A binder for this site has to cover oily side chains while accommodating the charged ones that border them. The target is a putative transcriptional regulator from Enterobacteriaceae with an amidase domain and an AraC-type DNA-binding domain, though the sequence here may cover only one domain. The binder is a nanobody, numbered sequentially along its chain. All structures and outcomes come from computation, with nothing measured by experiment.

Target: MKMIVEPSGGSIAAPTTRLHIGLLLWPRFSLLALSGLMEALRNAAKCEKTRAFDITLISEHPDIPLCSNVGVSIRPDAAHAPPENFNYVAVIGGGLKYLAQGYPGDREYLAHAHHMNVPLIGIGTGSFVLAQEGLLNERRASIHPFHLEIFQHAFPQVYAEQGYDFINEGDVLTCPGGISTNYSGH

Starting nanobody: QVQLQESGGGLVQAGDSLRLSCAASGRTLSILSMGWFRQAPGKEREFVAASFIRNYYADSVKGRFTISRNNAKNTVYLQMNSLKPEDTAVYYCVARAPDITDWTSDPDEDSYWGQGTQVTVSS

Predicted structure:
Amino acid sequence: MKMIVEPSGGSIAAPTTRLHIGLLLWPRFSLLALSGLMEALRNAAKCEKTRAFDITLISEHPDIPLCSNVGVSIRPDAAHAPPENFNYVAVIGGGLKYLAQGYPGDREYLAHAHHMNVPLIGIGTGSFVLAQEGLLNERRASIHPFHLEIFQHAFPQVYAEQGYDFINEGDVLTCPGGISTNYSGH
Amino acid sequence: QVQLQESGGGLVQAGDSLRLSCAASGRTLSILSMGWFRQAPGKEREFVAASFIRNYYADSVKGRFTISRNNAKNTVYLQMNSLKPEDTAVYYCVARAPDITDWTSDPDEDSYWGQGTQVTVSS
Repeated sequence: MKMIVEPSGGSIAAPTTRLHIGLLLWPRFSLLALSGLMEALRNAAKCEKTRAFDITLISEHPDIPLCSNVGVSIRPDAAHAPPENFNYVAVIGGGLKYLAQGYPGDREYLAHAHHMNVPLIGIGTGSFVLAQEGLLNERRASIHPFHLEIFQHAFPQVYAEQGYDFINEGDVLTCPGGISTNYSGH
Repeated sequence: QVQLQESGGGLVQAGDSLRLSCAASGRTLSILSMGWFRQAPGKEREFVAASFIRNYYADSVKGRFTISRNNAKNTVYLQMNSLKPEDTAVYYCVARAPDITDWTSDPDEDSYWGQGTQVTVSS
């Protein structure tokens, strides 16, 4: 799913700054979290009017559709590109039981992107994926209250917190996302 | 993928003890509940014990069975003491989502199962 989010309005200002986001979707990913990301980027583009976002859905297996938590399937746009081609790499998870079903190459890609100093974004249970790869150690992470005890038990080296819409540690960002974002964050 | 391998079953006398082990491979994962179900011949599968943050036991085994977990080895153990003939069954290791609300319910189709190990307790 190749998505381009353009600023609205007829500005005569400077050229649009274009940010490229590589997106990984885990098995049974939250469709609502994906829609929330797209709407947040669209709103940011409207507010700045000089910023656009290109989202590339990447996968280790670009010919295999990715099935959401509600049965909607999305075809990846591409195989893994060099991470430095992106300004950010984001991961959206699904239910905790499906995290083990993620592709090994997608996990390796996240670690590689981090090594190349590309900022990472963990959305919903995507933060569990980042933590499993050791990418949140000694960092603060914004975790949904329903998952906080589970996360703290599994990842004691991460400073997990609830009650934040997101936490930005510079090299990694976390957002609780998913069902909780829709139920709580209007 | 998560793969589970049970070991430690066998034939014992009533009153004896056995220790079952379940080794997990792959990224099994500190985030999964691991536990045991059993199925006697001609019976439905039933919950035995589960471990994640807390341990849960079926009423029929409380006080006799103890579940424990070694996350460094990706292994869960079931220590079965004071075995009875009615404990005779195939014991299955199961890994499943830790955020379920009913630990005694049958695991869904997306849960991970071992192949099972036979425990036989003779009178």

At the start, the binder's I31 rests against target L99, F128 and F155, while its F52, I53 and P98 gather around target I150. Binder R27, R54 and the D108/D110 pair form salt bridges with target E133, E149 and K97, respectively. Each mutant is made from, and compared with, the best design so far.

Suppose the binder has I to K at position 53 and P to L at position 98. Is it predicted to become a poorer binder?

Result: Yes, a far poorer one. In CDR2, I53 lies against target E149, I150 and H153; in CDR3, P98 touches target L96 and I150. The mutant cannot be placed reliably, so its new contacts are unknown, and neither change can be singled out.

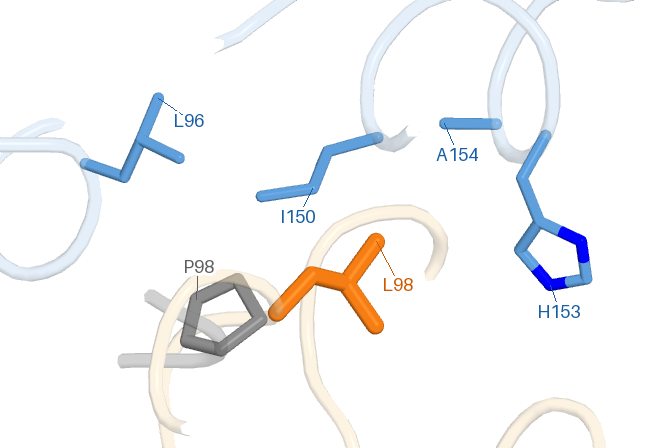
P to L at position 98 near target L96, I150, H153 and A154, with the old side chain gray, the new one orange and target residues blue. Each close-up shows one of several predicted models, with close polar atoms joined by dashes; some don't hold up in repeat predictions, and the text doesn't count them.

What happens to predicted binding with F to S at position 52 and D to I at position 110?

Result: It decreases. Serine gives up the ring's packing on target I150 and only grazes H153. Isoleucine still touches target Y98, but loses the hydrogen bond to it and the salt bridge to K97. Either loss could contribute.

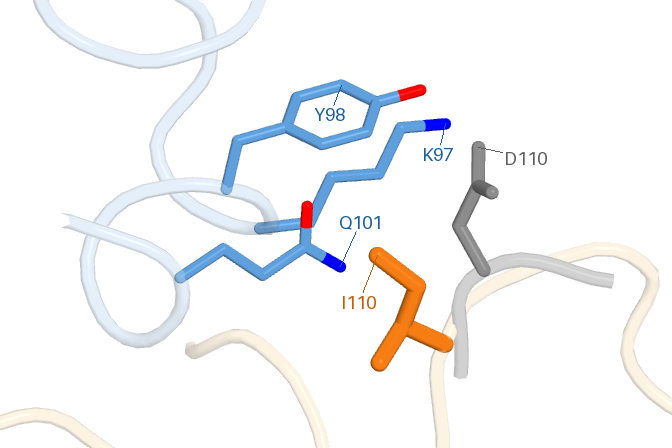
D to I at position 110, with target K97, Y98 and Q101.

Keep, cut or indifferent: R to K at position 54 with Y to E at position 112?

Result: Cut; predicted binding worsens. Lysine keeps the charge but loses the salt bridge to target E149, perhaps through shorter reach. Glutamate loses the tyrosine's faint contact with target K97, A100 and Q101. The two effects cannot be separated.

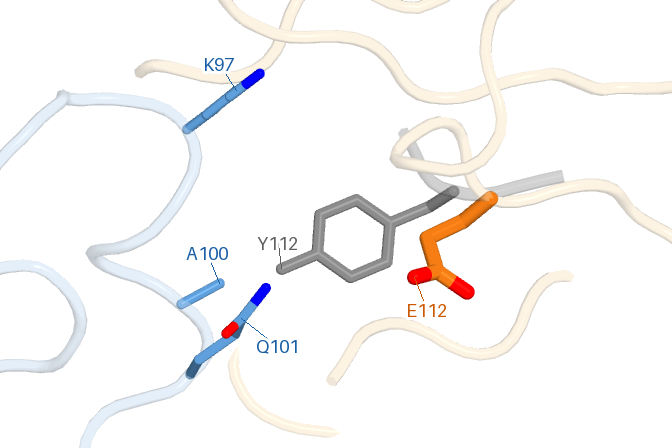
Y to E at position 112, with target K97, A100 and Q101.

Does I to P at position 31 improve predicted affinity?

Result: No, it drops sharply. This CDR1 isoleucine covers target L99, F128 and F155, and the mutant has no dependable binding position. Proline probably fits that oily patch poorly and may also distort the loop.

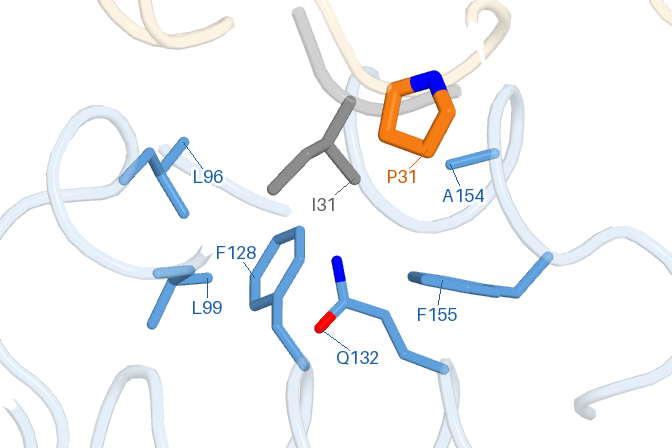
I to P at position 31, overlaid on the earlier pose near target L99, F128 and F155.

Suppose A to T at position 97 is present. Is the nanobody predicted to bind more poorly?

Result: Yes, more poorly. Alanine packs against target K97, whereas threonine only brushes it and L96. Binder P98 also loses target L96, although binder T28 and I31 gain contacts. The spot may be ill suited to a branched, polar side chain.

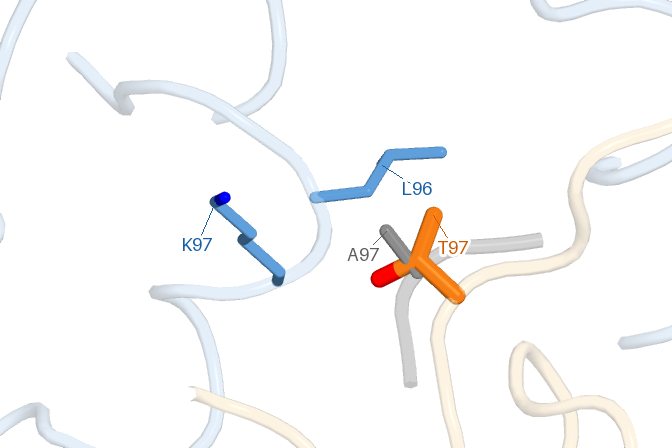
A to T at position 97, with target L96 and K97.

How does predicted binding respond to P to L at position 98 alone?

Result: It decreases greatly. Proline's contacts with target L96 and I150 give way to an uncertain pose. Leucine may be too bulky here, and this change alone could account for the first mutant's outcome.

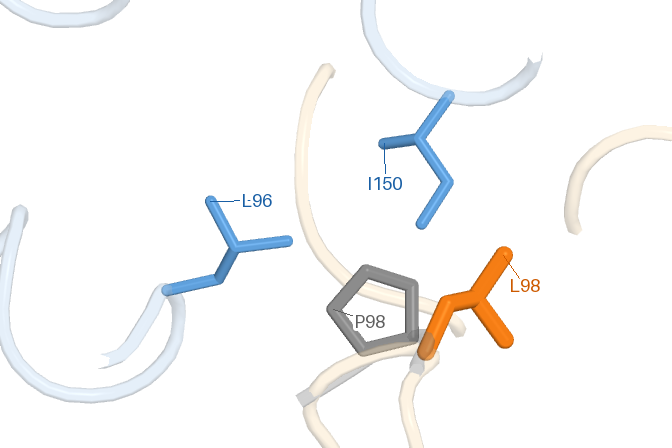
P to L at position 98, with target L96 and I150.

What is the call on I to P at position 53 with E to D at position 109: keep, cut or indifferent?

Result: Cut; predicted binding worsens, and the pose is unreliable. Binder I53 touches target E149, I150 and H153, while binder E109 has no lasting contact. That makes the proline the likelier cause, though it is not tested alone.

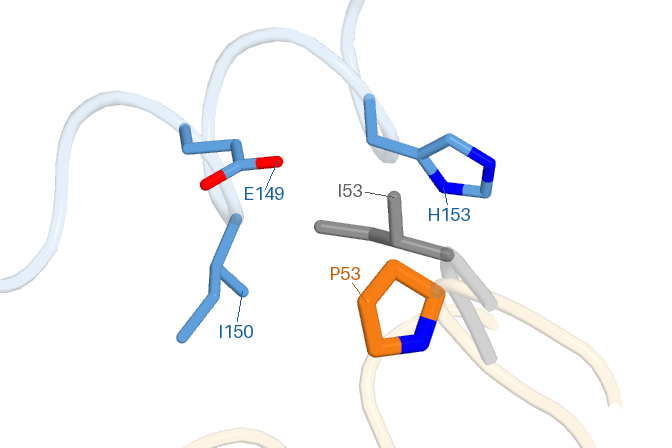
I to P at position 53, with target E149, I150 and H153.

Is affinity expected to improve with I to S at position 31 and D to N at position 110?

Result: No, it drops steeply, and no trustworthy pose emerges. Serine removes hydrophobic bulk from beside target L99, F128 and F155, and asparagine removes the charge that pairs with target K97. Their shares are unknown.

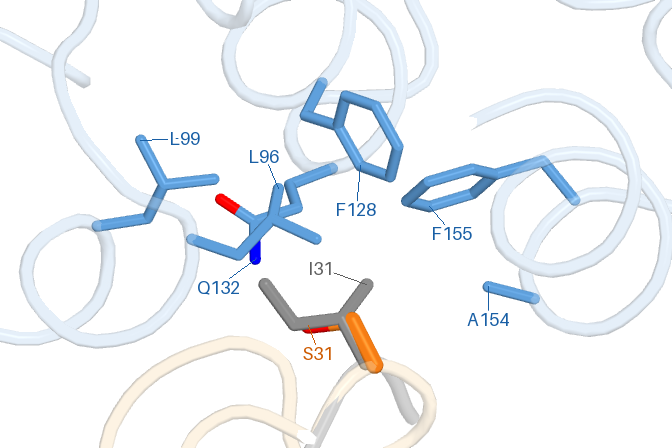
I to S at position 31, overlaid on the earlier pose near target L99, F128 and F155.

Suppose the binder carries F to V at position 52. Does the model make it a poorer binder?

Result: Yes, a poorer one. Valine loses target I150 and scarcely reaches H153. Being hydrophobic is apparently not enough; the ring's size or flat face seems to matter.

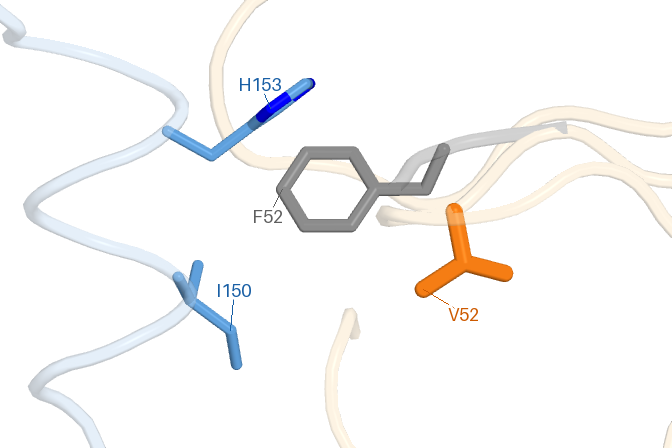
F to V at position 52, with target I150 and H153.

What happens to predicted binding with P to A at position 98?

Result: It increases, making this the best design so far. Alanine keeps target I150 and lets go of L96, which binder I31 and A97 now touch, while binder T28 reaches target L99. Given leucine's result, a small side chain may let neighboring residues settle closer.

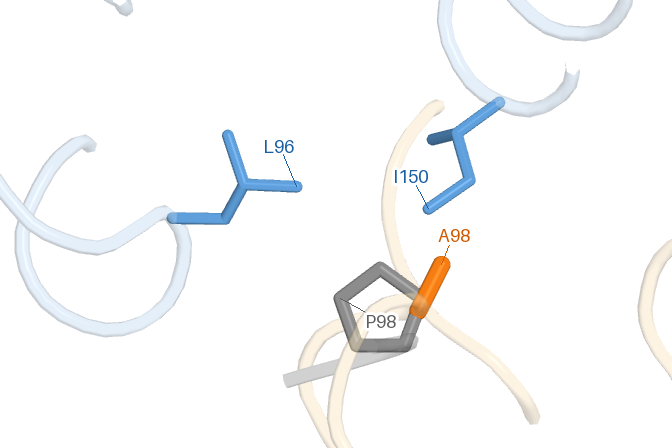
P to A at position 98, with target L96 and I150.

Keep, cut or indifferent: F to S at position 52 alone?

Result: Cut; predicted binding worsens. Packing on target I150 and H153 again shrinks to a light touch on H153. Binder I53 picks up target I150 and binder Y112 hydrogen-bonds to the target K97 backbone, but these apparently cannot replace the ring.

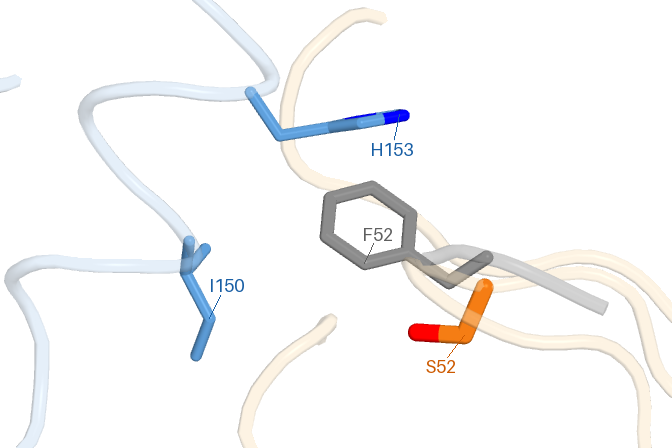
F to S at position 52, with target I150 and H153.

Do S to N at position 30 and D to Y at position 110 improve predicted affinity?

Result: Yes, it improves, and both changes join A98 in the best design so far. Where serine skims target A154 and F155, asparagine packs against both and hydrogen-bonds to the A154 backbone. Tyrosine trades the salt bridge with target K97 for broader packing across K97, Y98 and Q101. Either or both may supply the gain.

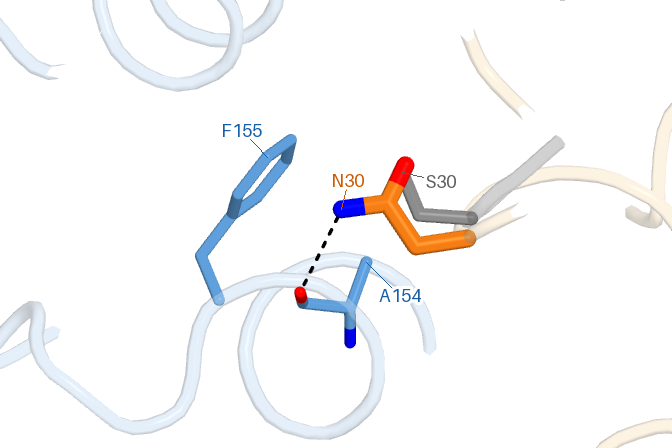
S to N at position 30, with target A154 and F155.

Suppose N to S at position 30 comes with A to P at position 97. Is a poorer binder expected?

Result: Yes, a poorer one. Serine keeps contact with target A154 but loses the hydrogen bond and F155. Proline keeps target K97 but loses L96. New hydrogen bonds from binder F52's backbone to target H153 and binder Y110 to target Y98 do not appear to compensate.

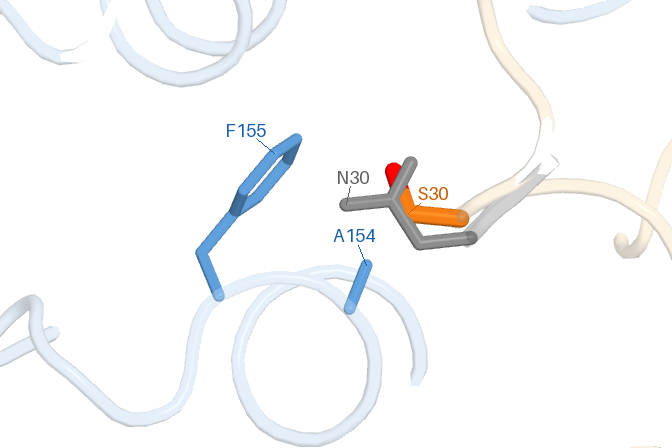
N to S at position 30, with target A154 and F155.

Where does predicted binding go with N to Q at position 30?

Result: It stays about level, so asparagine remains. Glutamine packs on target A154 and F155 without the backbone hydrogen bond, suggesting that this bond is dispensable.

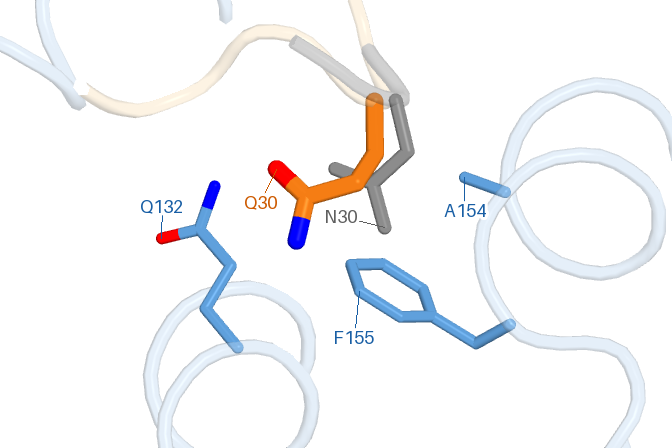
N to Q at position 30, with target Q132, A154 and F155.

Is A to S at position 97 a keep, a cut or a matter of indifference?

Result: Cut; predicted binding worsens greatly. Alanine sits against target L96 and K97, and the mutant cannot be positioned with confidence. As with threonine, a hydroxyl may be unwelcome beside these hydrocarbon chains.

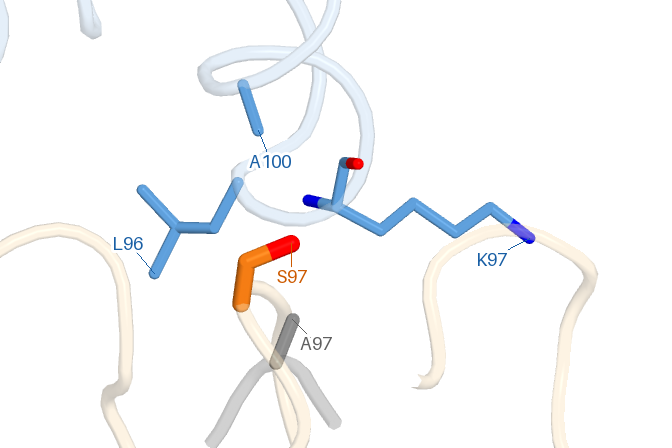
A to S at position 97, overlaid on the earlier pose near target L96, K97 and A100.

Does computed affinity improve with N to I at position 30 and I to F at position 31?

Result: No, it drops sharply. Isoleucine still packs on target A154 and F155, exchanging the A154 hydrogen bond for one from its backbone to target Q132. Phenylalanine adds target L96 and F155 to L99 and F128. Binder L29 gains contacts, while binder A97 loses target L96. The contacts do not explain so large a drop.

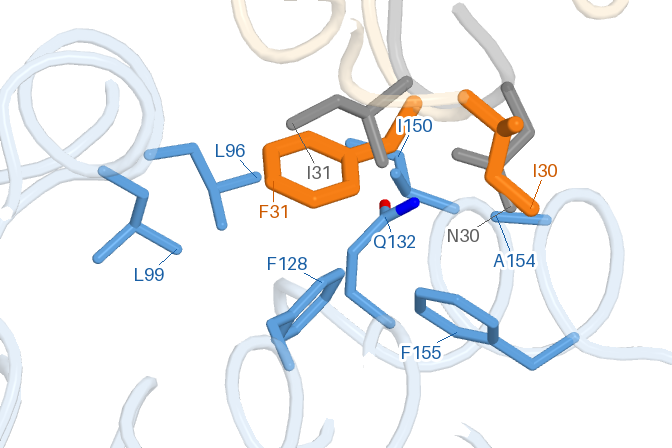
N to I at position 30 and I to F at position 31, with target L96, L99, F128, Q132, I150, A154 and F155.

The best design overall carries S to N at position 30, P to A at position 98 and D to Y at position 110. It is predicted to bind far better than the starting nanobody, with moderate confidence in the modelled interface.

Final nanobody: QVQLQESGGGLVQAGDSLRLSCAASGRTLNILSMGWFRQAPGKEREFVAASFIRNYYADSVKGRFTISRNNAKNTVYLQMNSLKPEDTAVYYCVARAADITDWTSDPDEYSYWGQGTQVTVSS

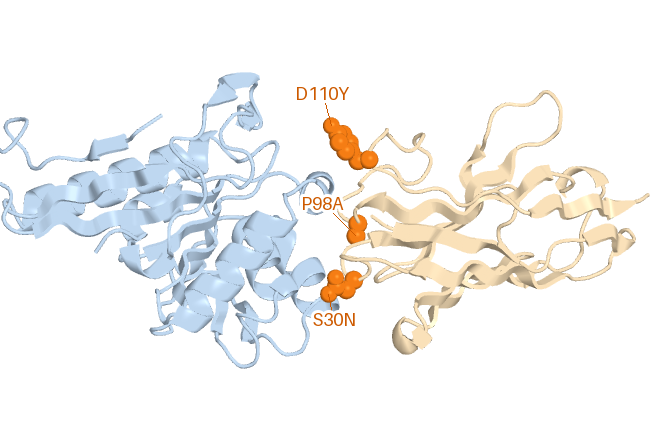
The final complex, with the target pale blue, the binder pale orange and the changed side chains as orange spheres.

The predictions favor a binder with closely fitted hydrophobic side chains: isoleucine at position 31 against target L99 and F128, phenylalanine at 52 against target I150 and H153, and probably isoleucine at 53 beside them. They favor alanine at both 97 and 98. Around this core, an amide at 30 suits target A154 and F155, and tyrosine at 110 covers target K97, Y98 and Q101, although those two are favored as a pair. Binder R27, R54 and D108 retain salt bridges to target E133, E149 and K97, whose individual worth is untested. The predictions argue against proline at 31, smaller side chains at 52, hydroxyls at 97, leucine at 98, and combining isoleucine at 30 with phenylalanine at 31.